Client: The site has a lone arginine among alanines and other helical residues on this bacterial DUF4242 domain-containing protein, and I have an 87-residue minibinder for it.

The target sequence is MAQDGLQTFVIERPIPGVGSFPLARKEGISRASNAAIAQMEGKVEWVHSYLTEVGTVCIYRATDEGQIADHAQLAGAPLGPITAVDRVLPD

The starting binder is MSEFERDEREALRWFRENLSPEEFEDFLQAAGNIKAFARRKAREEGLSEEEELERWRRLIATLVRVFGGESASEELQRLIRRIAAAQ

Co-folded model of the target and the binder:
Amino acid sequence: MAQDGLQTFVIERPIPGVGSFPLARKEGISRASNAAIAQMEGKVEWVHSYLTEVGTVCIYRATDEGQIADHAQLAGAPLGPITAVDRVLPD
Amino acid sequence: MSEFERDEREALRWFRENLSPEEFEDFLQAAGNIKAFARRKAREEGLSEEEELERWRRLIATLVRVFGGESASEELQRLIRRIAAAQ
Repeated sequence: MAQDGLQTFVIERPIPGVGSFPLARKEGISRASNAAIAQMEGKVEWVHSYLTEVGTVCIYRATDEGQIADHAQLAGAPLGPITAVDRVLPD
Repeated sequence: MSEFERDEREALRWFRENLSPEEFEDFLQAAGNIKAFARRKAREEGLSEEEELERWRRLIATLVRVFGGESASEELQRLIRRIAAAQ
């Protein structure tokens, strides 16, 4: 368990074509996610997202996997595999 | 009907008049997601109707604050406070 009670997760979201969305649509996705994070009382933090032609690969910190699912519902984001990150490779 | 429902409708009118069409649609989507979320959590946690409504009110108040931002009128800020308070 991480020092602050948050664990790192990798989330895949199937959103066909998201990497090519107009900026305004990408901003709408971000707005929805940020509003949802504000609801979650610090149980979820966004770290980074990669946008591809098939979806997003999002890095989040959360108290548990259930918070990732709750965030997805609040944000209206599709939810694919959630992978807990145990370690990173050394430099 | 209820004070909360009246305040919710008032916030909706304010945002219809003050957000872009895209932002307003995002607000409506988020509000619907919150309602579905509160209903699901009430089932999972065995909450009463009053407890579900209380959670829903808190979530809506946060949403109104997020979409209102720093430029929100004093009227909207007072409305946010009423929505958040269980009266």

Consultant: That arginine is the target's R31. The site runs along the target helices carrying R31 to Q39 and D70 to A75, plus adjoining loop residues. Every structure and outcome here is computed, not measured. Mutations are always in the binder, and each design is compared with the parent, the best design so far.

Client: Take E23D/R40Y/L59F. E23 grazes target R31, R40 forms a salt bridge with target D70 and a hydrogen bond with Q73, and L59 lies against target Q39, with a backbone hydrogen bond.

Consultant: It is predicted to bind far worse, with no reliable pose. Tyrosine cannot supply arginine's positive charge, and phenylalanine may crowd Q39, but their effects cannot be separated.

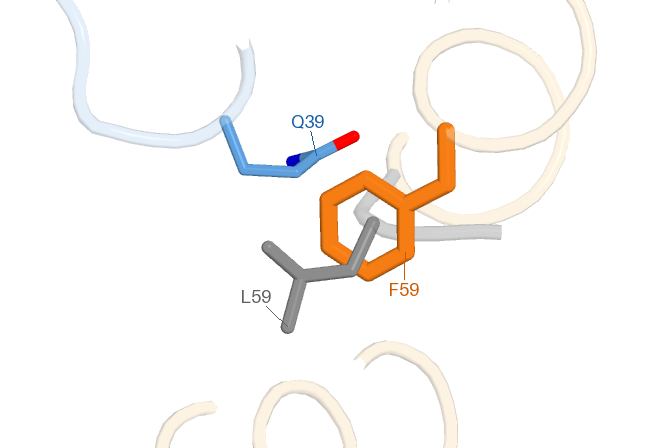
L59F near target Q39, with the old side chain gray, the new one orange and target residues blue. Here and below, any dashes link polar atoms that lie close in one sampled model; a bond that most other predictions lack is treated as absent in the text.

Client: What about D26Y/N33A/L59N? D26 pairs with target R31, N33 rests on target L74 and hydrogen-bonds to its backbone, and L59 meets target Q39.

Consultant: The calculation strongly disfavors it and finds no convincing placement. Tyrosine lacks the negative charge and alanine the hydrogen-bonding amide, so two polar anchors probably go at once.

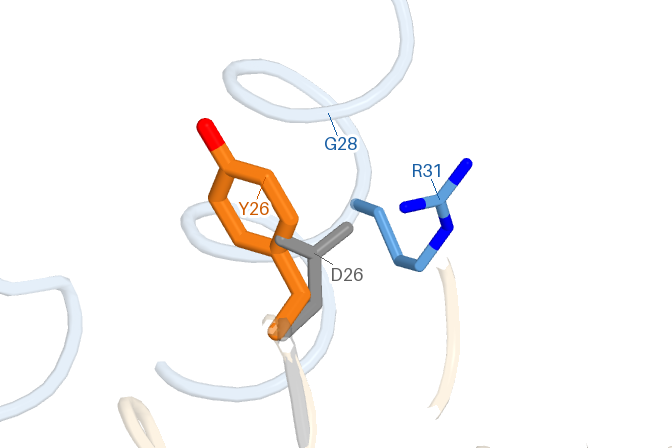
D26Y overlaid on the parent's pose, with target G28 and R31.

Client: And E23P/F37I/R40I? F37 lies across target D70, Q73 and L74, R40 engages the first two, and E23 brushes target R31.

Consultant: This is computed to be highly unfavorable, and the pose is uncertain. Isoleucine offers neither a broad ring nor a charge, while proline may distort the binder's second helix.

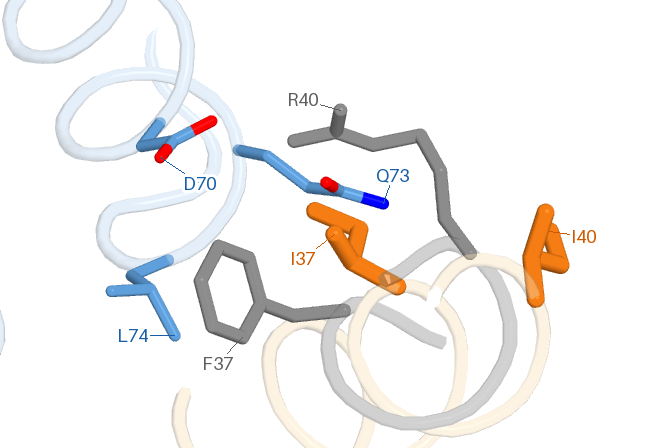
F37I and R40I overlaid on the parent's pose, with target D70, Q73 and L74.

Client: How does E23D/F37I/L63I fare? F37 covers target D70, Q73 and L74, E23 skims target R31, and L63 lightly meets target A35 and Q39.

Consultant: It is predicted to bind much worse, without a dependable pose. The other two mutations are conservative and alter marginal contacts, so I suspect the missing ring, though F37I is not isolated.

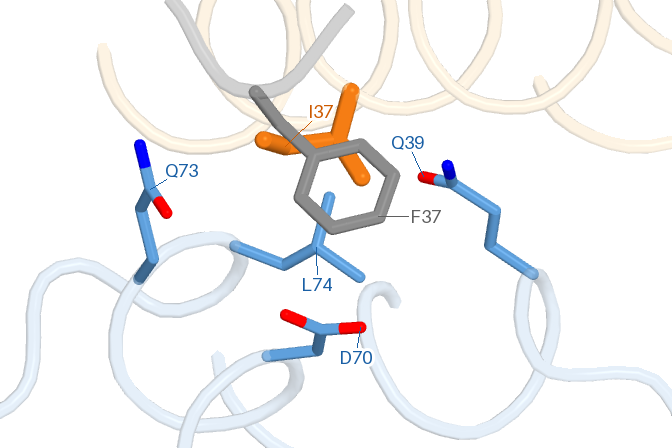
F37I with target Q39, D70, Q73 and L74.

Client: Consider N33D/R40W/F67L. N33 hydrogen-bonds to the target's L74 backbone, R40 holds target D70 and Q73, and F67 leans on target R31.

Consultant: The calculation disfavors it heavily, and no clear complex emerges. Aspartate cannot donate a hydrogen bond as asparagine does, and tryptophan cannot form a salt bridge. Either loss could matter.

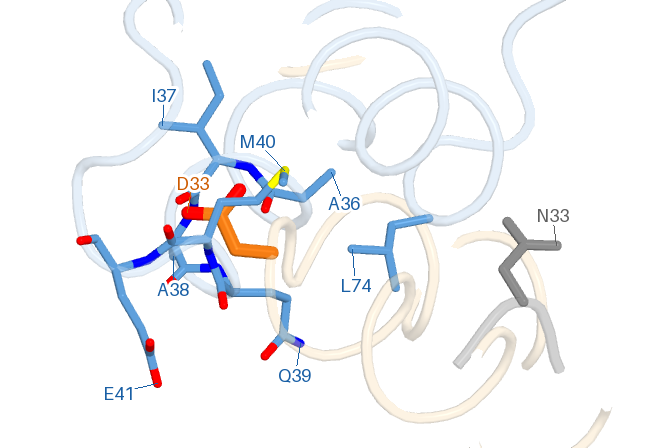
N33D overlaid on the parent's pose, with target residues A36 to E41 and L74.

Client: What of T62N/L63F/F67L? T62 sits against target A38 and Q39, L63 grazes target A35 and Q39, and F67 contacts target R31.

Consultant: It is computed to be very unfavorable. N62 hydrogen-bonds to the target's A38 backbone and touches Q39, and F63 rests on target A35. But L67 has no steady contact, and binder N33 loses its hydrogen bond. The new contacts apparently fail to offset those losses.

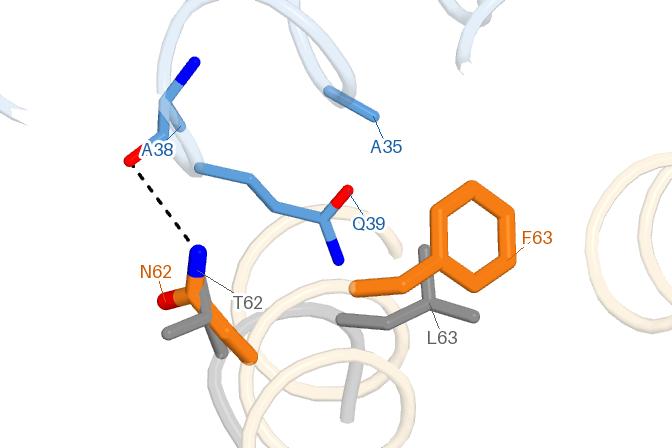
T62N and L63F with target A35, A38 and Q39.

Client: Then E23A/F37I/V66P? E23 is just within reach of target R31, F37 spans target D70, Q73 and L74, and V66 rests on target A35.

Consultant: Predicted binding is far worse, with no trustworthy pose. The ring is missing again, and proline, lacking a backbone NH, may disrupt the third helix.

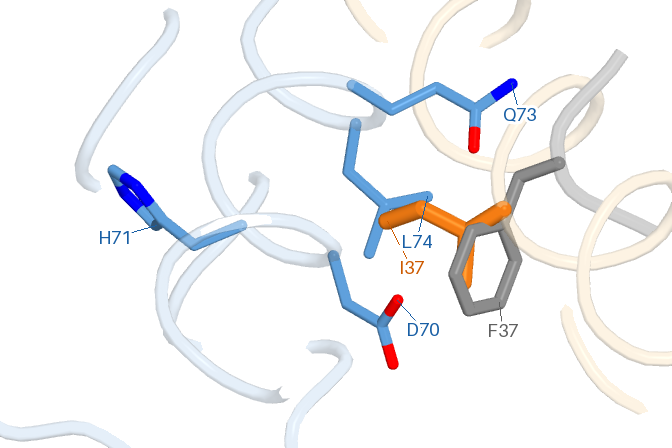
F37I overlaid on the parent's pose, with target D70, H71, Q73 and L74.

Client: How about L59F/T62F/S71E? L59 and T62 both meet target Q39, T62 also touches target A38, and S71, in a loop, has no steady contact.

Consultant: This design is strongly disfavored by the calculation, which settles on no pose. Two large rings may not fit where the binder's third helix lies close to the target.

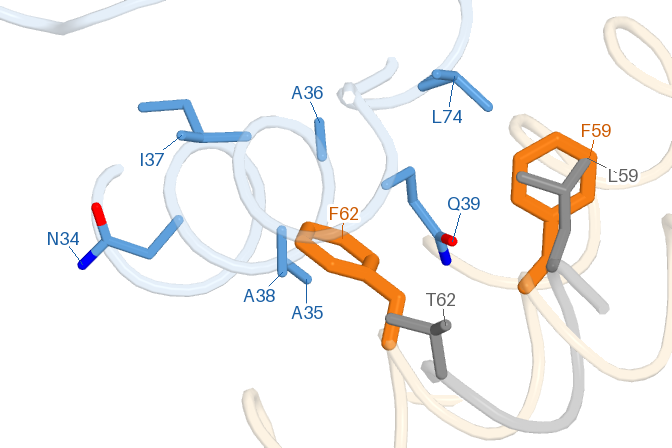
T62F and L59F overlaid on the parent's pose, with target N34 to Q39 and L74.

Client: And I34N/F37M/K41L? I34 touches target Q39, F37 lies on target D70, Q73 and L74, and K41 forms a second salt bridge to D70.

Consultant: It is predicted to bind much worse, and its placement is unresolved. Flexible methionine may be a poor substitute for a flat ring, and leucine removes another charge partner for D70.

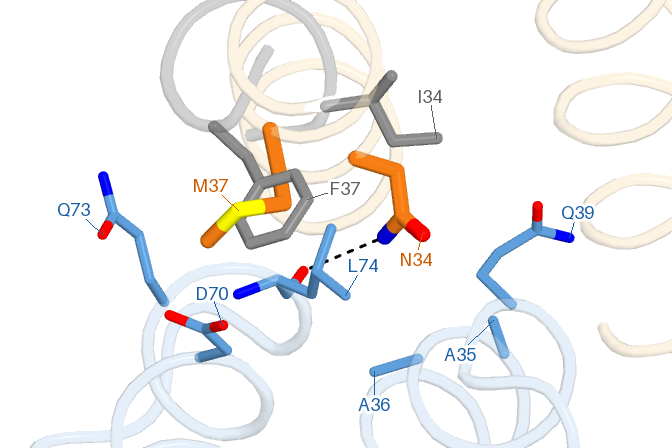
F37M and I34N with target A35, A36, Q39, D70, Q73 and L74.

Client: What happens with I34L/T62Y/F67Q? I34 and T62 contact target Q39, T62 also meets target A38, and F67 lies against target R31.

Consultant: The result is computed to be highly unfavorable. The binder adopts a different pose, with L34 on target P16, Y62 on target I15 and G76 to P78, and Q67 hydrogen-bonded to target R25. Perhaps the original arrangement cannot take a ring at 62, or depends on one at 67.

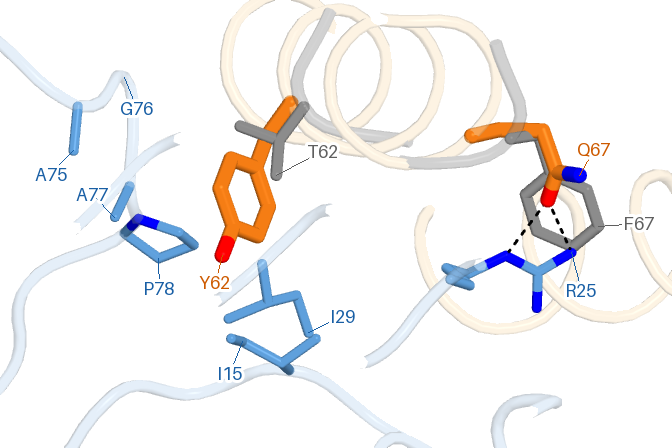
T62Y and F67Q with the old binder overlaid on the new pose, near target I15, R25 and G76 to P78.

Client: Take A36G/F37M/F67T. A36 brushes target Q73, F37 covers target D70, Q73 and L74, and F67 rests on target R31.

Consultant: The calculation disfavors it by a wide margin and gives no reliable pose. Both aromatic contacts are removed, and glycine tends to loosen helices, so packing and stability may both suffer.

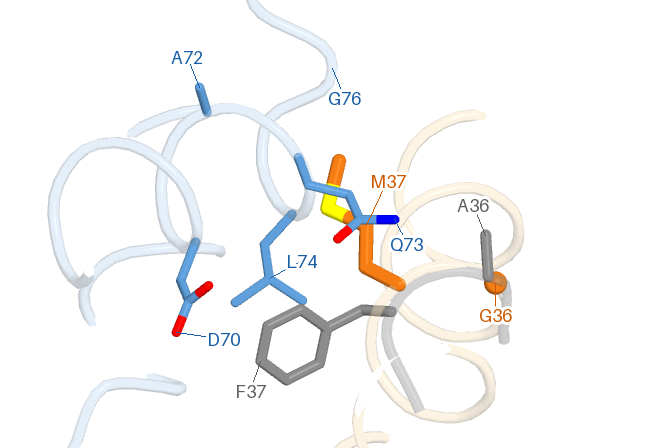
F37M and A36G overlaid on the parent's pose, with target D70, Q73 and L74.

Client: What about E8L/A30L/F67Y? Neither E8 nor A30 has a steady target contact, and F67 leans on target R31.

Consultant: It is predicted to bind better and becomes the parent, carrying all three mutations forward. L30 reaches target A32 and A75, Y67 stays on R31, and L8 makes no steady contact. Binder R40 stops packing against target Q73 but keeps its hydrogen bond. Leucine suits a nonpolar patch of alanines, though no single mutation can take the credit.

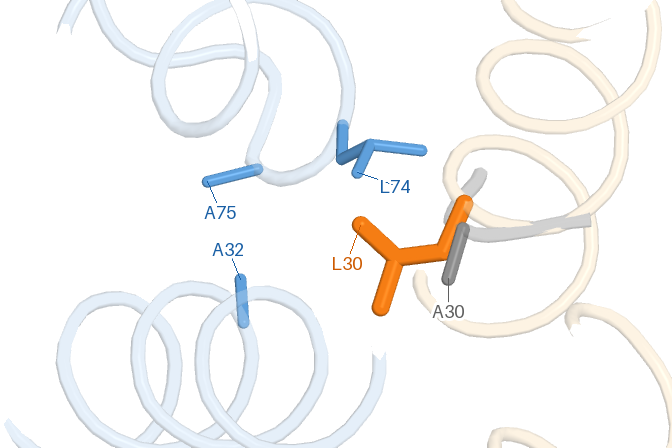
A30L with target A32, L74 and A75.

Client: From that parent, F37S/R58A/Y67H? F37 spans target D70, Q73 and L74, R58 forms a salt bridge with target E41, and Y67 contacts target R31.

Consultant: This is computed to be very unfavorable, with no convincing pose. Serine leaves little of the surface that F37 provides, and alanine cannot pair with E41, which plausibly weakens both helices' hold.

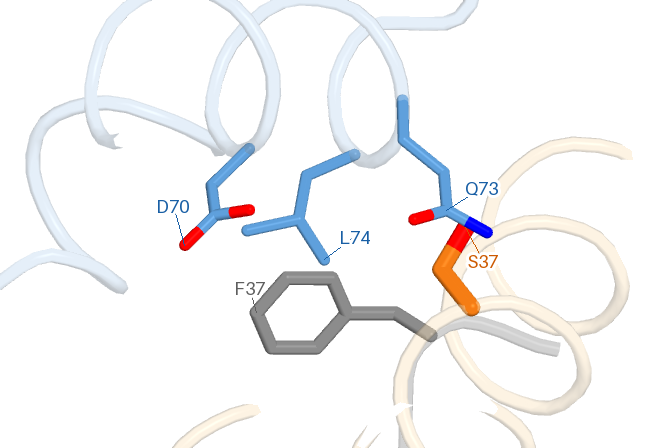
F37S overlaid on the parent's pose, with target D70, Q73 and L74.

Client: And L30A/L63N/Y67F? L30 sits on target A32 and A75, L63 grazes target A35 and Q39, and Y67 rests on target R31.

Consultant: It is predicted to bind about equally well, so the parent stays. A30 has no steady contact, N63 remains marginal, and F67 touches target R31 and A35. Binder D26 and R40 gain packing on target R31 and Q73 respectively, while binder I34 leaves Q39. These shifts may cancel out, so neither L30 nor the tyrosine hydroxyl looks indispensable.

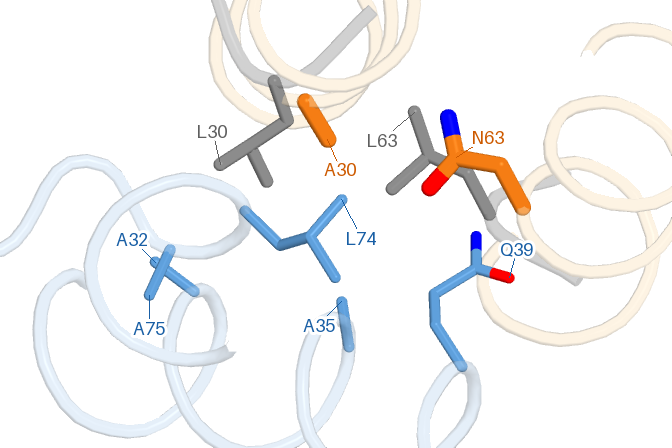
L30A and L63N with target A32, A35, Q39, L74 and A75.

Client: How does I34V/I60M/V66S do? I34 lies against target Q39, I60 has no steady contact, and V66 rests on target A35.

Consultant: The calculation favors it, and it becomes the parent with all three mutations. V34 only skims target Q39 and L74, M60 has no steady contact, and S66 still meets A35. Binder N33 gains a hydrogen bond to the target's Q73 backbone, and Y67 gains a backbone hydrogen bond with target R31. Smaller side chains at 34 and 66 may let the helices settle closer, although their separate effects are unknown.

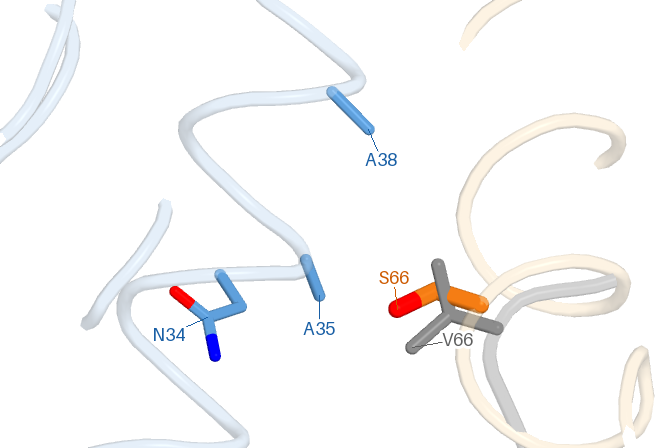
V66S with target N34, A35 and A38.

Client: What of L30V/A36S/Y67F? L30 touches target A32 and A75, A36 brushes target Q73, and Y67 lies on target R31, with that backbone hydrogen bond.

Consultant: Predicted binding is far worse. V30 reaches only A32, S36 still grazes Q73, and F67 stays on R31 without the hydrogen bond. Binder N33 also loses its bond to Q73. Since alanine at 30 and phenylalanine at 67 are tolerated together in the previous parent, I suspect the lost bonds in this setting, or weaker helix formation by valine and serine.

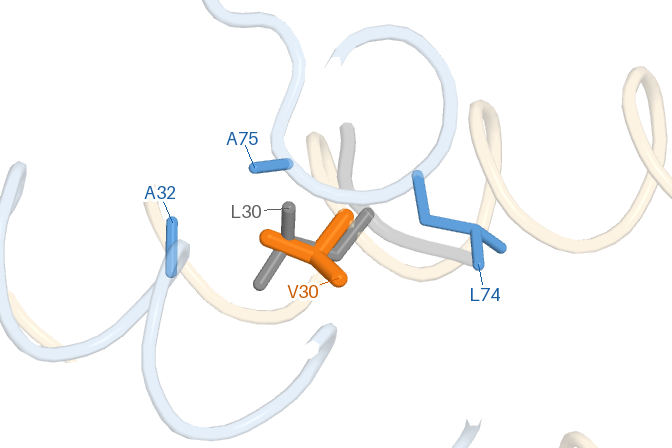
L30V with target A32, L74 and A75.

Client: And L19I/R40Q/L63M? L19, in a loop, skims target R31, R40 pairs with target D70 and hydrogen-bonds to Q73, and L63 grazes target A35 and Q39.

Consultant: It is strongly disfavored by the calculation. I19 has no steady contact and M63 rests on Q39. Q40 keeps the Q73 hydrogen bond but loses the salt bridge, and binder N33 loses its own bond to Q73. That suggests the charge at 40 matters, though other mutations accompany its loss.

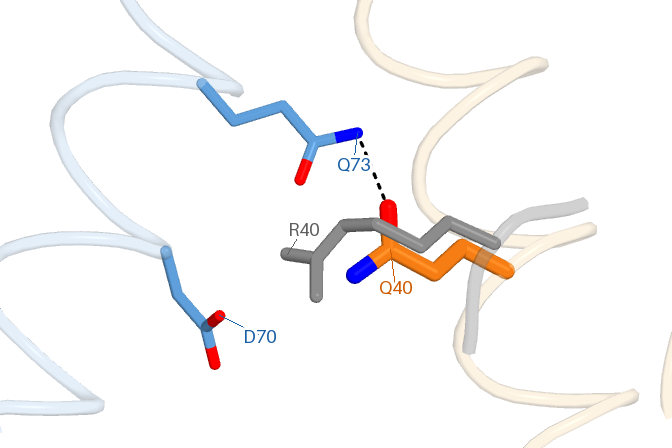
R40Q with target D70 and Q73.

Client: Which design is best overall?

Consultant: The one carrying E8L/A30L/I34V/I60M/V66S/F67Y. It is predicted to bind far better than the start, with a confidently modelled interface.

Its sequence is MSEFERDLREALRWFRENLSPEEFEDFLQLAGNVKAFARRKAREEGLSEEEELERWRRLMATLVRSYGGESASEELQRLIRRIAAAQ

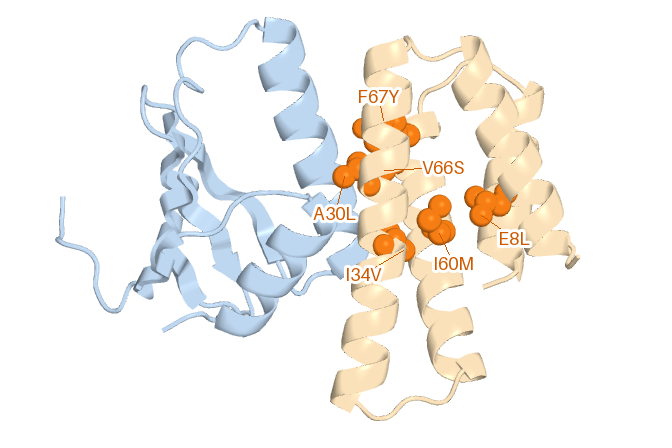
The final complex, with the target pale blue, the binder pale orange and side chains that differ from the start as orange spheres.

Client: So what does this target want from a binder?

Consultant: On the binder's second helix, the predictions favor phenylalanine at 37 across target D70, Q73 and L74, positive charges at 40 and 41 for D70, and asparagine at 33 to bond with the Q73 and L74 backbone. Leucine at 30 fits target A32 and A75 but seems optional, and the acidic E23 pairs with target R31 in the final model.

On the third helix, they favor arginine at 58 for target E41, leucine at 59 and compact threonine at 62 near target Q39 and A38, and a small residue at 66 over target A35. Position 67 suits tyrosine, or in some settings phenylalanine, against target R31.

Because mutations come in groups, these preferences are inferences. The predictions argue against replacing F37 or N33, neutralizing 40, putting rings at 59 or 62, losing the six-membered ring at 67, and placing proline in the contact helices.